Q: The target is a toxin from unclassified Candidatus Margulisiibacteriota, possibly just one domain of it: MKYTFSTHFLERLEERNISIEDVAALVYGEVDTIIVPSKTDEEIYLRLGFIRGKGLAVIVNRVTGVLVTVRRMRTNEERLF

The starting antibody Fv, numbered sequentially along each chain, is: VH: QVQLVQSGAEVKKPGSSVKVSCKASGGSLSTLIISWVRQAPGQGLEWMGWILLVLDSENYAQKFQGRVIITADESSNTAYMELNSLKSEDTAVYYCAKSDPPRIGRDGSVTFMALDIWGQGTMVTVSS VL: DIVLTQTPLSLPVSLGDQASISCRSSQSLLEPDLGNSLHWYLQKPGQSPKLLIYKVSDRASGVPDRFSGSGSGTDFTLKISRVEAEDLGVYFCSQTLRGFPITFGAGTKLELK

Predicted complex (target, then binder):
Amino acid sequence: MKYTFSTHFLERLEERNISIEDVAALVYGEVDTIIVPSKTDEEIYLRLGFIRGKGLAVIVNRVTGVLVTVRRMRTNEERLF
Amino acid sequence: QVQLVQSGAEVKKPGSSVKVSCKASGGSLSTLIISWVRQAPGQGLEWMGWILLVLDSENYAQKFQGRVIITADESSNTAYMELNSLKSEDTAVYYCAKSDPPRIGRDGSVTFMALDIWGQGTMVTVSS
Amino acid sequence: DIVLTQTPLSLPVSLGDQASISCRSSQSLLEPDLGNSLHWYLQKPGQSPKLLIYKVSDRASGVPDRFSGSGSGTDFTLKISRVEAEDLGVYFCSQTLRGFPITFGAGTKLELK
């Protein structure tokens, strides 16, 4: 699948000092990843993985392929690994 | 390998509630998805909801929203399903079953939310 | 909710027969990263369901190779090359496309003629 970026996503990358290379590694399967369904939105899932020692979470619209936002992985999410 | 052992059969009156337990062994329940599925006599399988305790995340089938509460306790390694305002139509065998969150391995391997381990079932009979 | 339609609902066989069970989904079960999220369960008389096949064609641990699954998108098939007595029971297809709700087909009862 080919992913695209929202304006919001690009703002989050800069604010959170997350490289686009790390996001690419996560969403294109270069690392072990876990997929978590959204509690409230059937079109959204959360993609989790560790990149260069950093836990990342990318919110993905699985219908449109838009990367909606990105953040550091939460402590409870890290337990899935 | 994870095993799931459920609480014993129950006979209930209409209007009451039932709470069925599902104890896991051979692994921690907190990082697994625990689903509840019921089967009325002579009928098919009906998914009720699931819990993923470590993320404090649960989802319910629309039919049961407002009547079912799915919880889990990490210290006892046990999941629970509580069904309220029981009716005779709720007479069924209730199963717990586990799956893993979808996972894509670095080697390209993929796991799915298939229900790979099932409890033995708990018969709940609702009669006046 | 995604509806799964199984055919036939009853499948009488003799031991040694080939059996074929169809499952049709009201919408495609294919996801880009995860493939087709269609699974098969067998419920033997008096027992809990057991996972037989996941992800269309992958056999669960301990499932003999006489069981095979195929299909993509909306149409899926389970085949048993030579039915044995232990294969009798009710077969359910199930989908996990969105993680919830999980839905099941109505079941196909494999029984002796």

A: All structures and binding effects here are computed, not measured.

Q: After heavy-chain p.Asp56Ala, in CDR-H2, does predicted binding go down?

A: No, it stays level. Asp56 hydrogen-bonds to target Lys39 through its backbone, and alanine does the same, so the acidic side chain seems dispensable. The starting design remains the template.

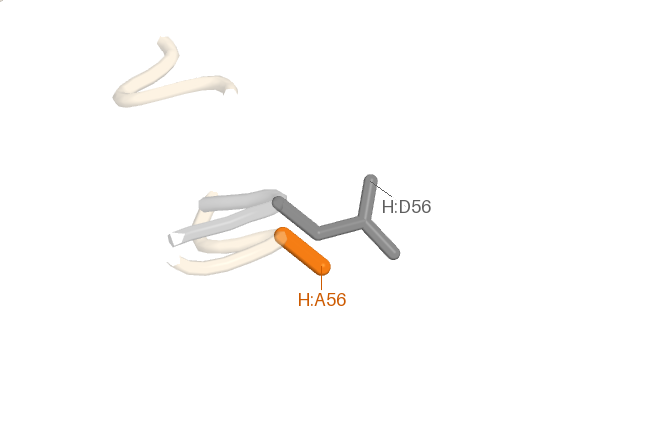
Heavy-chain p.Asp56Ala, old side chain gray and new orange, with no target residue (blue in other close-ups) near enough to draw. Each close-up shows one of several predicted models, with close polar atoms joined by dashes; the description keeps to bonds found in a majority of the models.

Q: Will the modelled grip on the target loosen after light-chain p.Leu97Pro?

A: No, it is about equally tight. This CDR-L3 leucine only grazes target Arg62, and proline makes no lasting contact, so there is probably little to lose. The template stands.

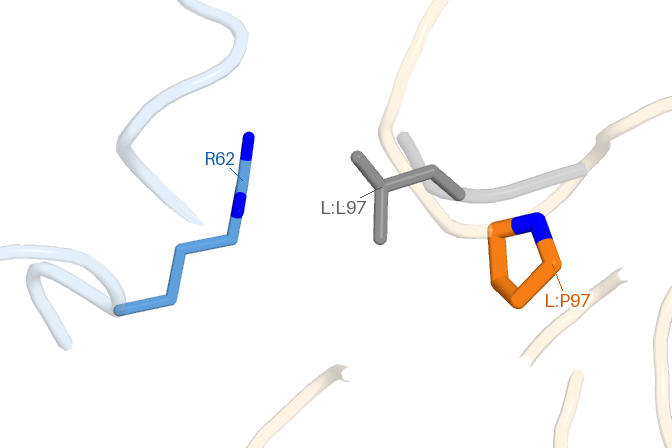
Light-chain p.Leu97Pro beside target Arg62.

Q: Is heavy-chain p.Gly105Arg a stronger or weaker predicted binder than the template?

A: Neither, about on par, so it is not kept. Like glycine, the CDR-H3 arginine only brushes target Asp32. Heavy-chain Arg103 gains a salt bridge to that aspartate, without evident benefit.

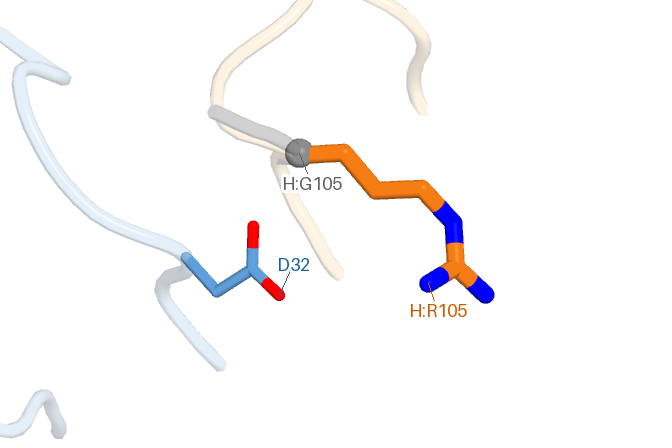
Heavy-chain p.Gly105Arg near target Asp32.

Q: Rate heavy-chain p.Ser57Thr: helps, hurts, or neutral?

A: Neutral in the prediction, leaving the template unchanged. Both residues rest against target Lys39 from CDR-H2, and threonine's extra methyl brings no new partner.

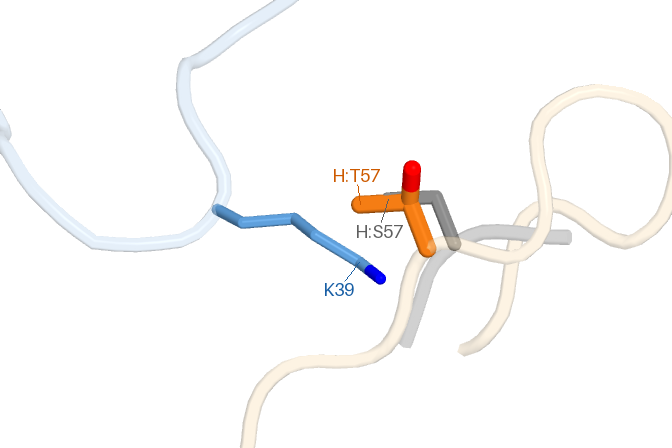
Heavy-chain p.Ser57Thr with target Lys39.

Q: Should I expect heavy-chain p.Ser57Val/p.Arg103Gln to boost binding?

A: No, expect a steep decline; the pair is dropped. In the template, Ser57 touches target Lys39, while Arg103 lies against target Ile34 and hydrogen-bonds to the Leu80 backbone. The variant cannot be placed reliably, and this round cannot separate the lost hydroxyl from the lost charge.

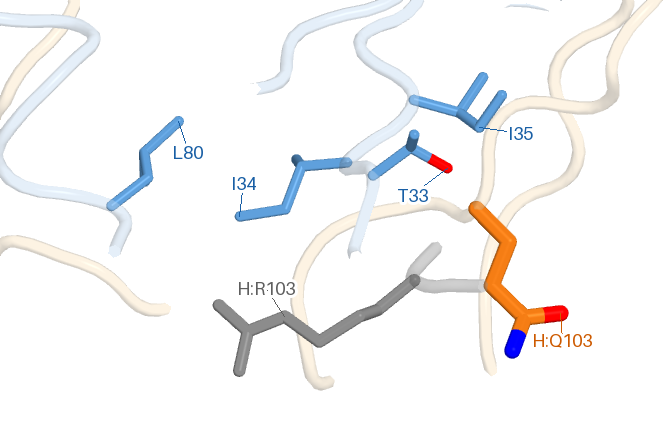
Heavy-chain p.Arg103Gln overlaid on the template's pose, with target Thr33, Ile34, Ile35 and Leu80.

Q: Does predicted binding fall after heavy-chain p.Val54Ser/p.Leu55Ile?

A: Yes, sharply, so the template stays. In CDR-H2, Ser54 keeps valine's backbone hydrogen bond to target Asn76 but loses its packing against Asn76, Arg79 and Leu80. Ile55 retains target Val36 and Glu77 but gives up leucine's contacts with Asn76 and Leu80. Thinner nonpolar cover on this target helix is a likely cause, though neither change is isolated.

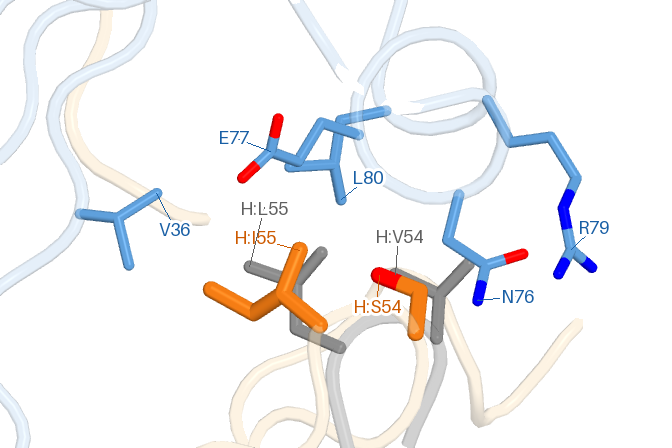
Heavy-chain p.Val54Ser/p.Leu55Ile with target Val36, Asn76, Glu77, Arg79 and Leu80.

Q: Will the target be bound less tightly after heavy-chain p.Arg103Asp?

A: Yes, far less tightly by prediction, and it is discarded. No trustworthy bound structure emerges, but this single change shows that Arg103 matters. Aspartate is probably too short to reproduce its contacts with target Ile34 and Leu80, and puts negative charge near target Asp32.

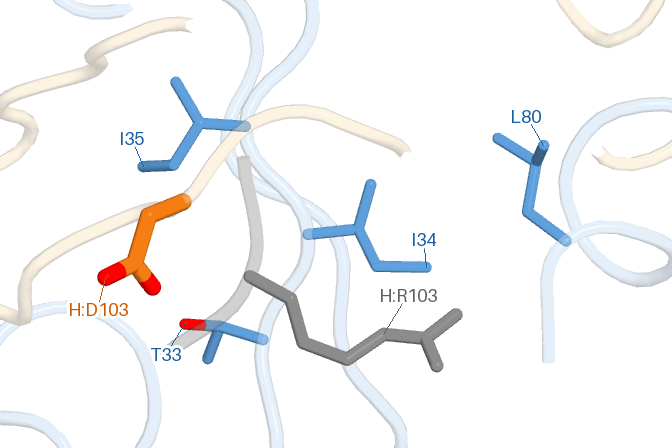
Heavy-chain p.Arg103Asp overlaid on the template's pose, with target Thr33, Ile34, Ile35 and Leu80.

Q: Is heavy-chain p.Thr31Val/p.Leu52Tyr predicted to be stronger or weaker than the template?

A: Much weaker, so it is set aside. Tyr52 in CDR-H2 presses on target Leu80, which leucine only skims, while Val31 in CDR-H1 loosens threonine's contact there. Heavy-chain Asp56 and Ser57 lose target Lys39, and Arg103 loses its Leu80 hydrogen bond. The bulky ring may displace its neighbors, but either change could be responsible.

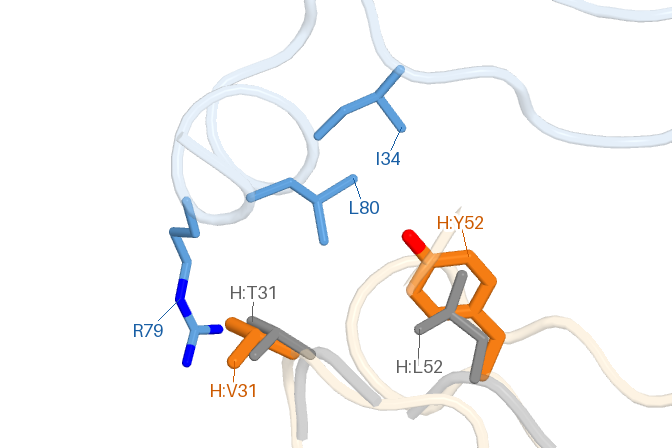
Heavy-chain p.Thr31Val/p.Leu52Tyr with target Ile34, Arg79 and Leu80.

Q: How does heavy-chain p.Arg103Ile / light-chain p.Leu97Phe rate: helpful, harmful, or neutral?

A: Very harmful in the prediction, with no dependable placement, so it is not adopted. Isoleucine lacks arginine's charge and its side-chain hydrogen bonding to target Leu80. That is the likelier problem, since Leu97 hardly meets target Arg62, although phenylalanine there is untested alone.

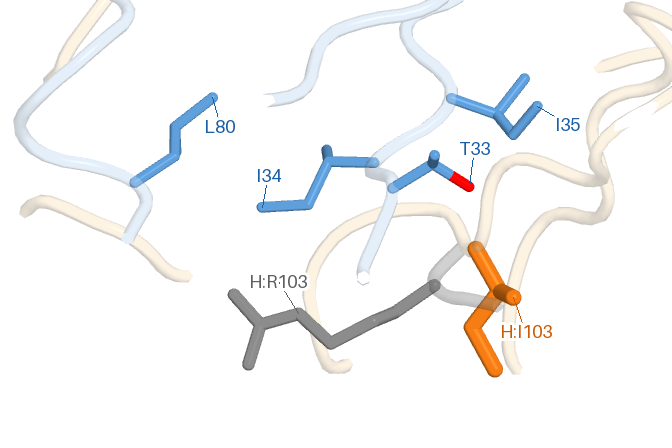
Heavy-chain p.Arg103Ile overlaid on the template's pose, with target Thr33, Ile34, Ile35 and Leu80.

Q: Should I expect a boost from heavy-chain p.Arg103Asn/p.Ile104Phe?

A: No, expect a large decline and an uncertain binding position. In the template, which stays, Ile104 pairs backbone to backbone with target Thr33 and leans on Ile35. A ring might disturb that strand pairing, but losing Arg103 could suffice to explain the result.

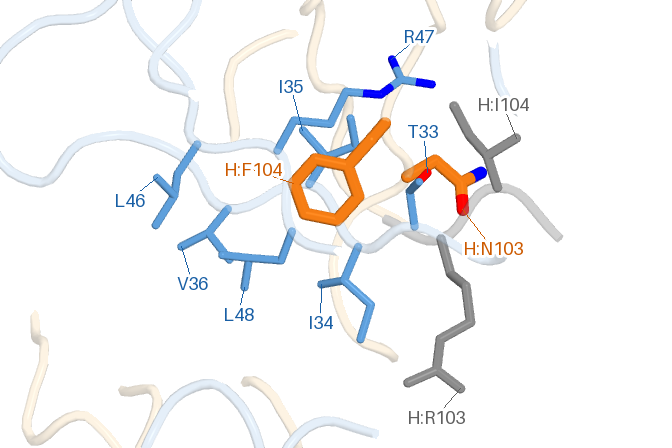
Heavy-chain p.Arg103Asn/p.Ile104Phe overlaid on the template's pose, with target Thr33 to Val36 and Leu46 to Leu48.

Q: After light-chain p.Ile102Val, does computed binding go down?

A: No, it holds level, as does the template. Neither residue at this CDR-L3 position keeps contact with the target, so trimming one carbon plausibly matters little.

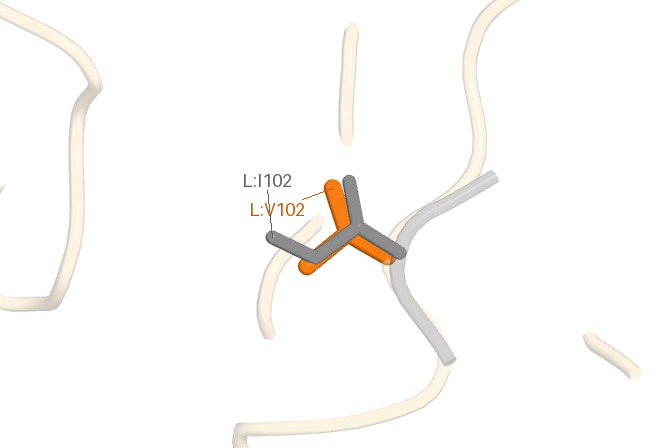
Light-chain p.Ile102Val, with no target residue near enough to draw.

Q: Will the target be held less tightly after heavy-chain p.Ser57Asn?

A: No, more tightly, as predicted, and this becomes the template. Asparagine keeps serine's contact with target Lys39 and adds a hydrogen bond to the backbone of target Pro37. Its amide apparently reaches where the shorter serine and threonine do not. The gain comes despite heavy-chain Leu55 slipping off target Leu80 and light-chain Asp33 losing its bond to target Tyr45.

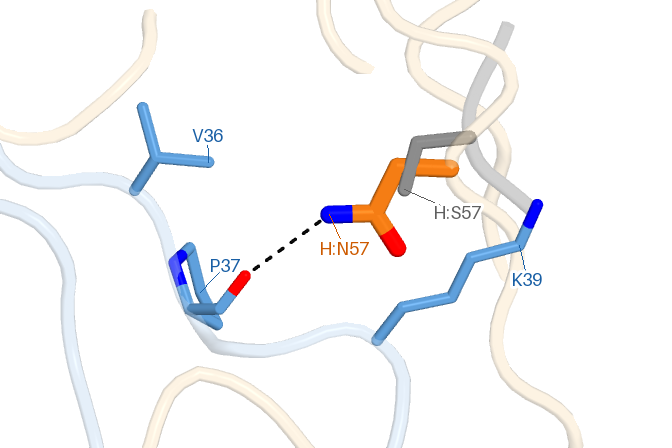
Heavy-chain p.Ser57Asn with target Val36, Pro37 and Lys39.

Q: Is light-chain p.Val56Ala a stronger or weaker modelled binder than the new template?

A: Neither, about level, so it is left out. This CDR-L2 position has no persistent target contact with either side chain, which probably explains its tolerance.

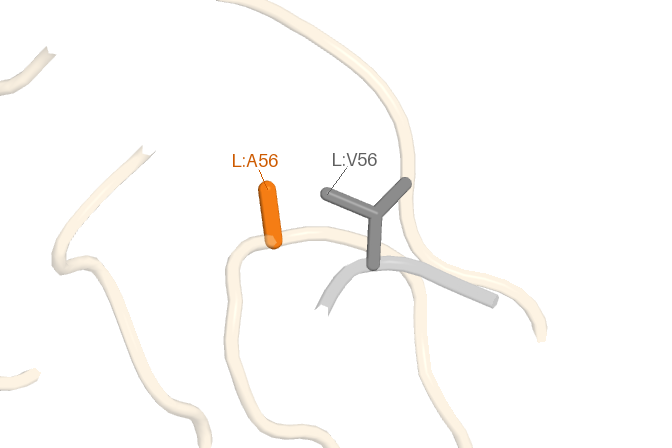
Light-chain p.Val56Ala, with no target residue near enough to draw.

Q: Does heavy-chain p.Leu52Ile help, hurt, or make no difference?

A: No real predicted difference, and the template holds. Isoleucine gives up leucine's faint touch on target Leu80, while heavy-chain Leu55 regains its packing there and Ser30 loses a hydrogen bond to target Arg79. These small shifts may balance out.

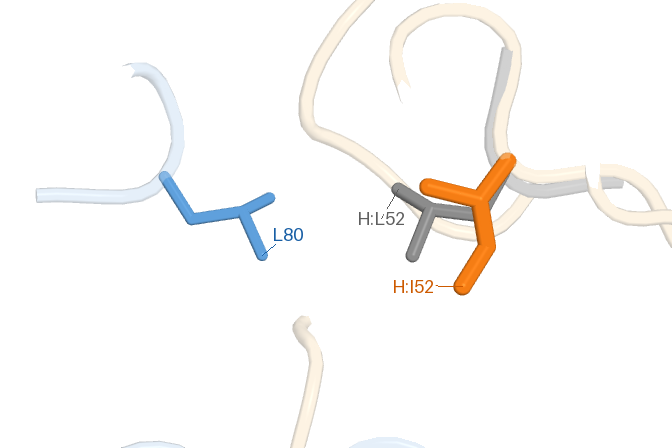
Heavy-chain p.Leu52Ile near target Leu80.

Q: Should I expect heavy-chain p.Gly105Arg / light-chain p.Phe100Thr to boost binding?

A: No, expect no change; neither is carried forward. Arg105 now forms a salt bridge with target Asp32, which glycine only skirts. In CDR-L3, threonine loses phenylalanine's packing against target Pro37 and Glu42, just brushing the latter. Gain and loss may cancel, or both may be minor.

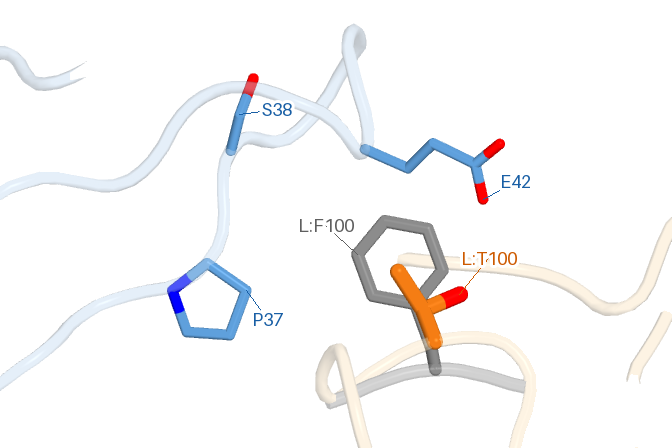
Light-chain p.Phe100Thr with target Pro37, Ser38 and Glu42.

Q: Does predicted binding drop after heavy-chain p.Glu58Asp?

A: No, it stays level, and the template is retained. The shorter CDR-H2 acid forms a salt bridge with target Lys39, which glutamate scarcely contacts. Surface charge pairs compete with water, which may be why this one adds little.

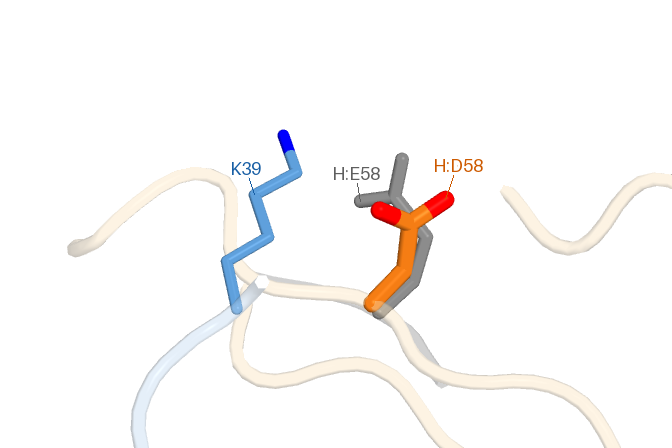
Heavy-chain p.Glu58Asp with target Lys39.

Q: Will binding be less tight after heavy-chain p.Thr31Ile/p.Phe112Gly?

A: No, it is predicted to be tighter, and both changes enter the template. Ile31 sits against target Arg79 and Leu80 as threonine does, perhaps with a better nonpolar fit. Position 112 has no stable target contact before or after, though glycine could let CDR-H3 settle differently: Arg103 gains a salt bridge to target Asp32, while Arg106 loses its backbone bond there. Neither change can be credited alone.

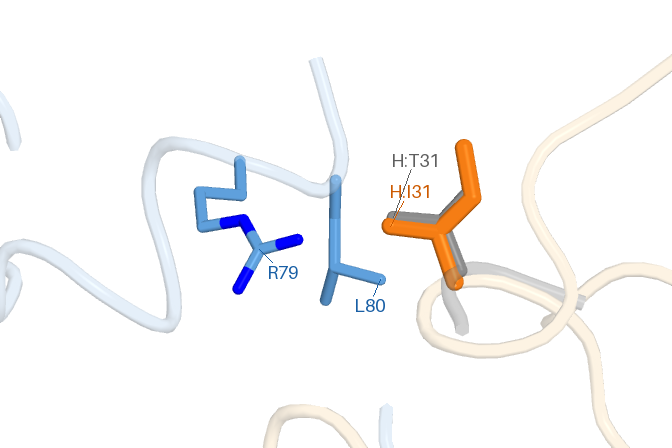
Heavy-chain p.Thr31Ile with target Arg79 and Leu80.

Q: Which design is best overall?

A: The one carrying heavy-chain p.Thr31Ile/p.Ser57Asn/p.Phe112Gly, predicted to bind far better than the start, with a confidently modelled interface: VH: QVQLVQSGAEVKKPGSSVKVSCKASGGSLSILIISWVRQAPGQGLEWMGWILLVLDNENYAQKFQGRVIITADESSNTAYMELNSLKSEDTAVYYCAKSDPPRIGRDGSVTGMALDIWGQGTMVTVSS VL: DIVLTQTPLSLPVSLGDQASISCRSSQSLLEPDLGNSLHWYLQKPGQSPKLLIYKVSDRASGVPDRFSGSGSGTDFTLKISRVEAEDLGVYFCSQTLRGFPITFGAGTKLELK

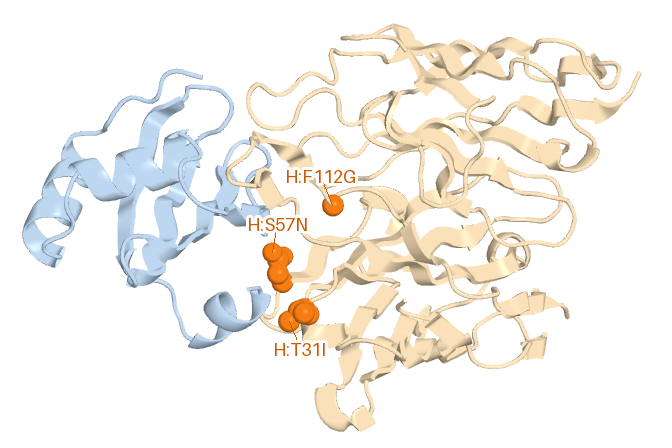
The final complex, target pale blue and binder pale orange, with side chains that differ from the start as orange spheres.

Q: What does this target want from a binder?

A: The predictions favor a CDR-H3 that runs along the target's strand, with heavy-chain Pro102 and Ile104 bonding backbone to backbone with target Ile35 and Thr33. Between them belongs the long, positive Arg103, against target Ile34 and Asp32.

They favor aliphatic side chains at heavy-chain 31, 54 and 55 over the helical stretch from target Asn76 to Leu80, and an amide at heavy-chain 57 to reach the target Pro37 backbone. The best model also pairs heavy-chain Glu74 with target Arg79, and light-chain Glu31 and Asp33 with target Arg62 and Arg47, though no round tests these.

Above all, they argue against replacing heavy-chain Arg103, since every variant lacking it fares far worse. The heavy-chain pairs p.Val54Ser/p.Leu55Ile and p.Thr31Val/p.Leu52Tyr, both beside target Leu80, are also disfavored, and extra salt bridges at the rim bring no clear predicted gain.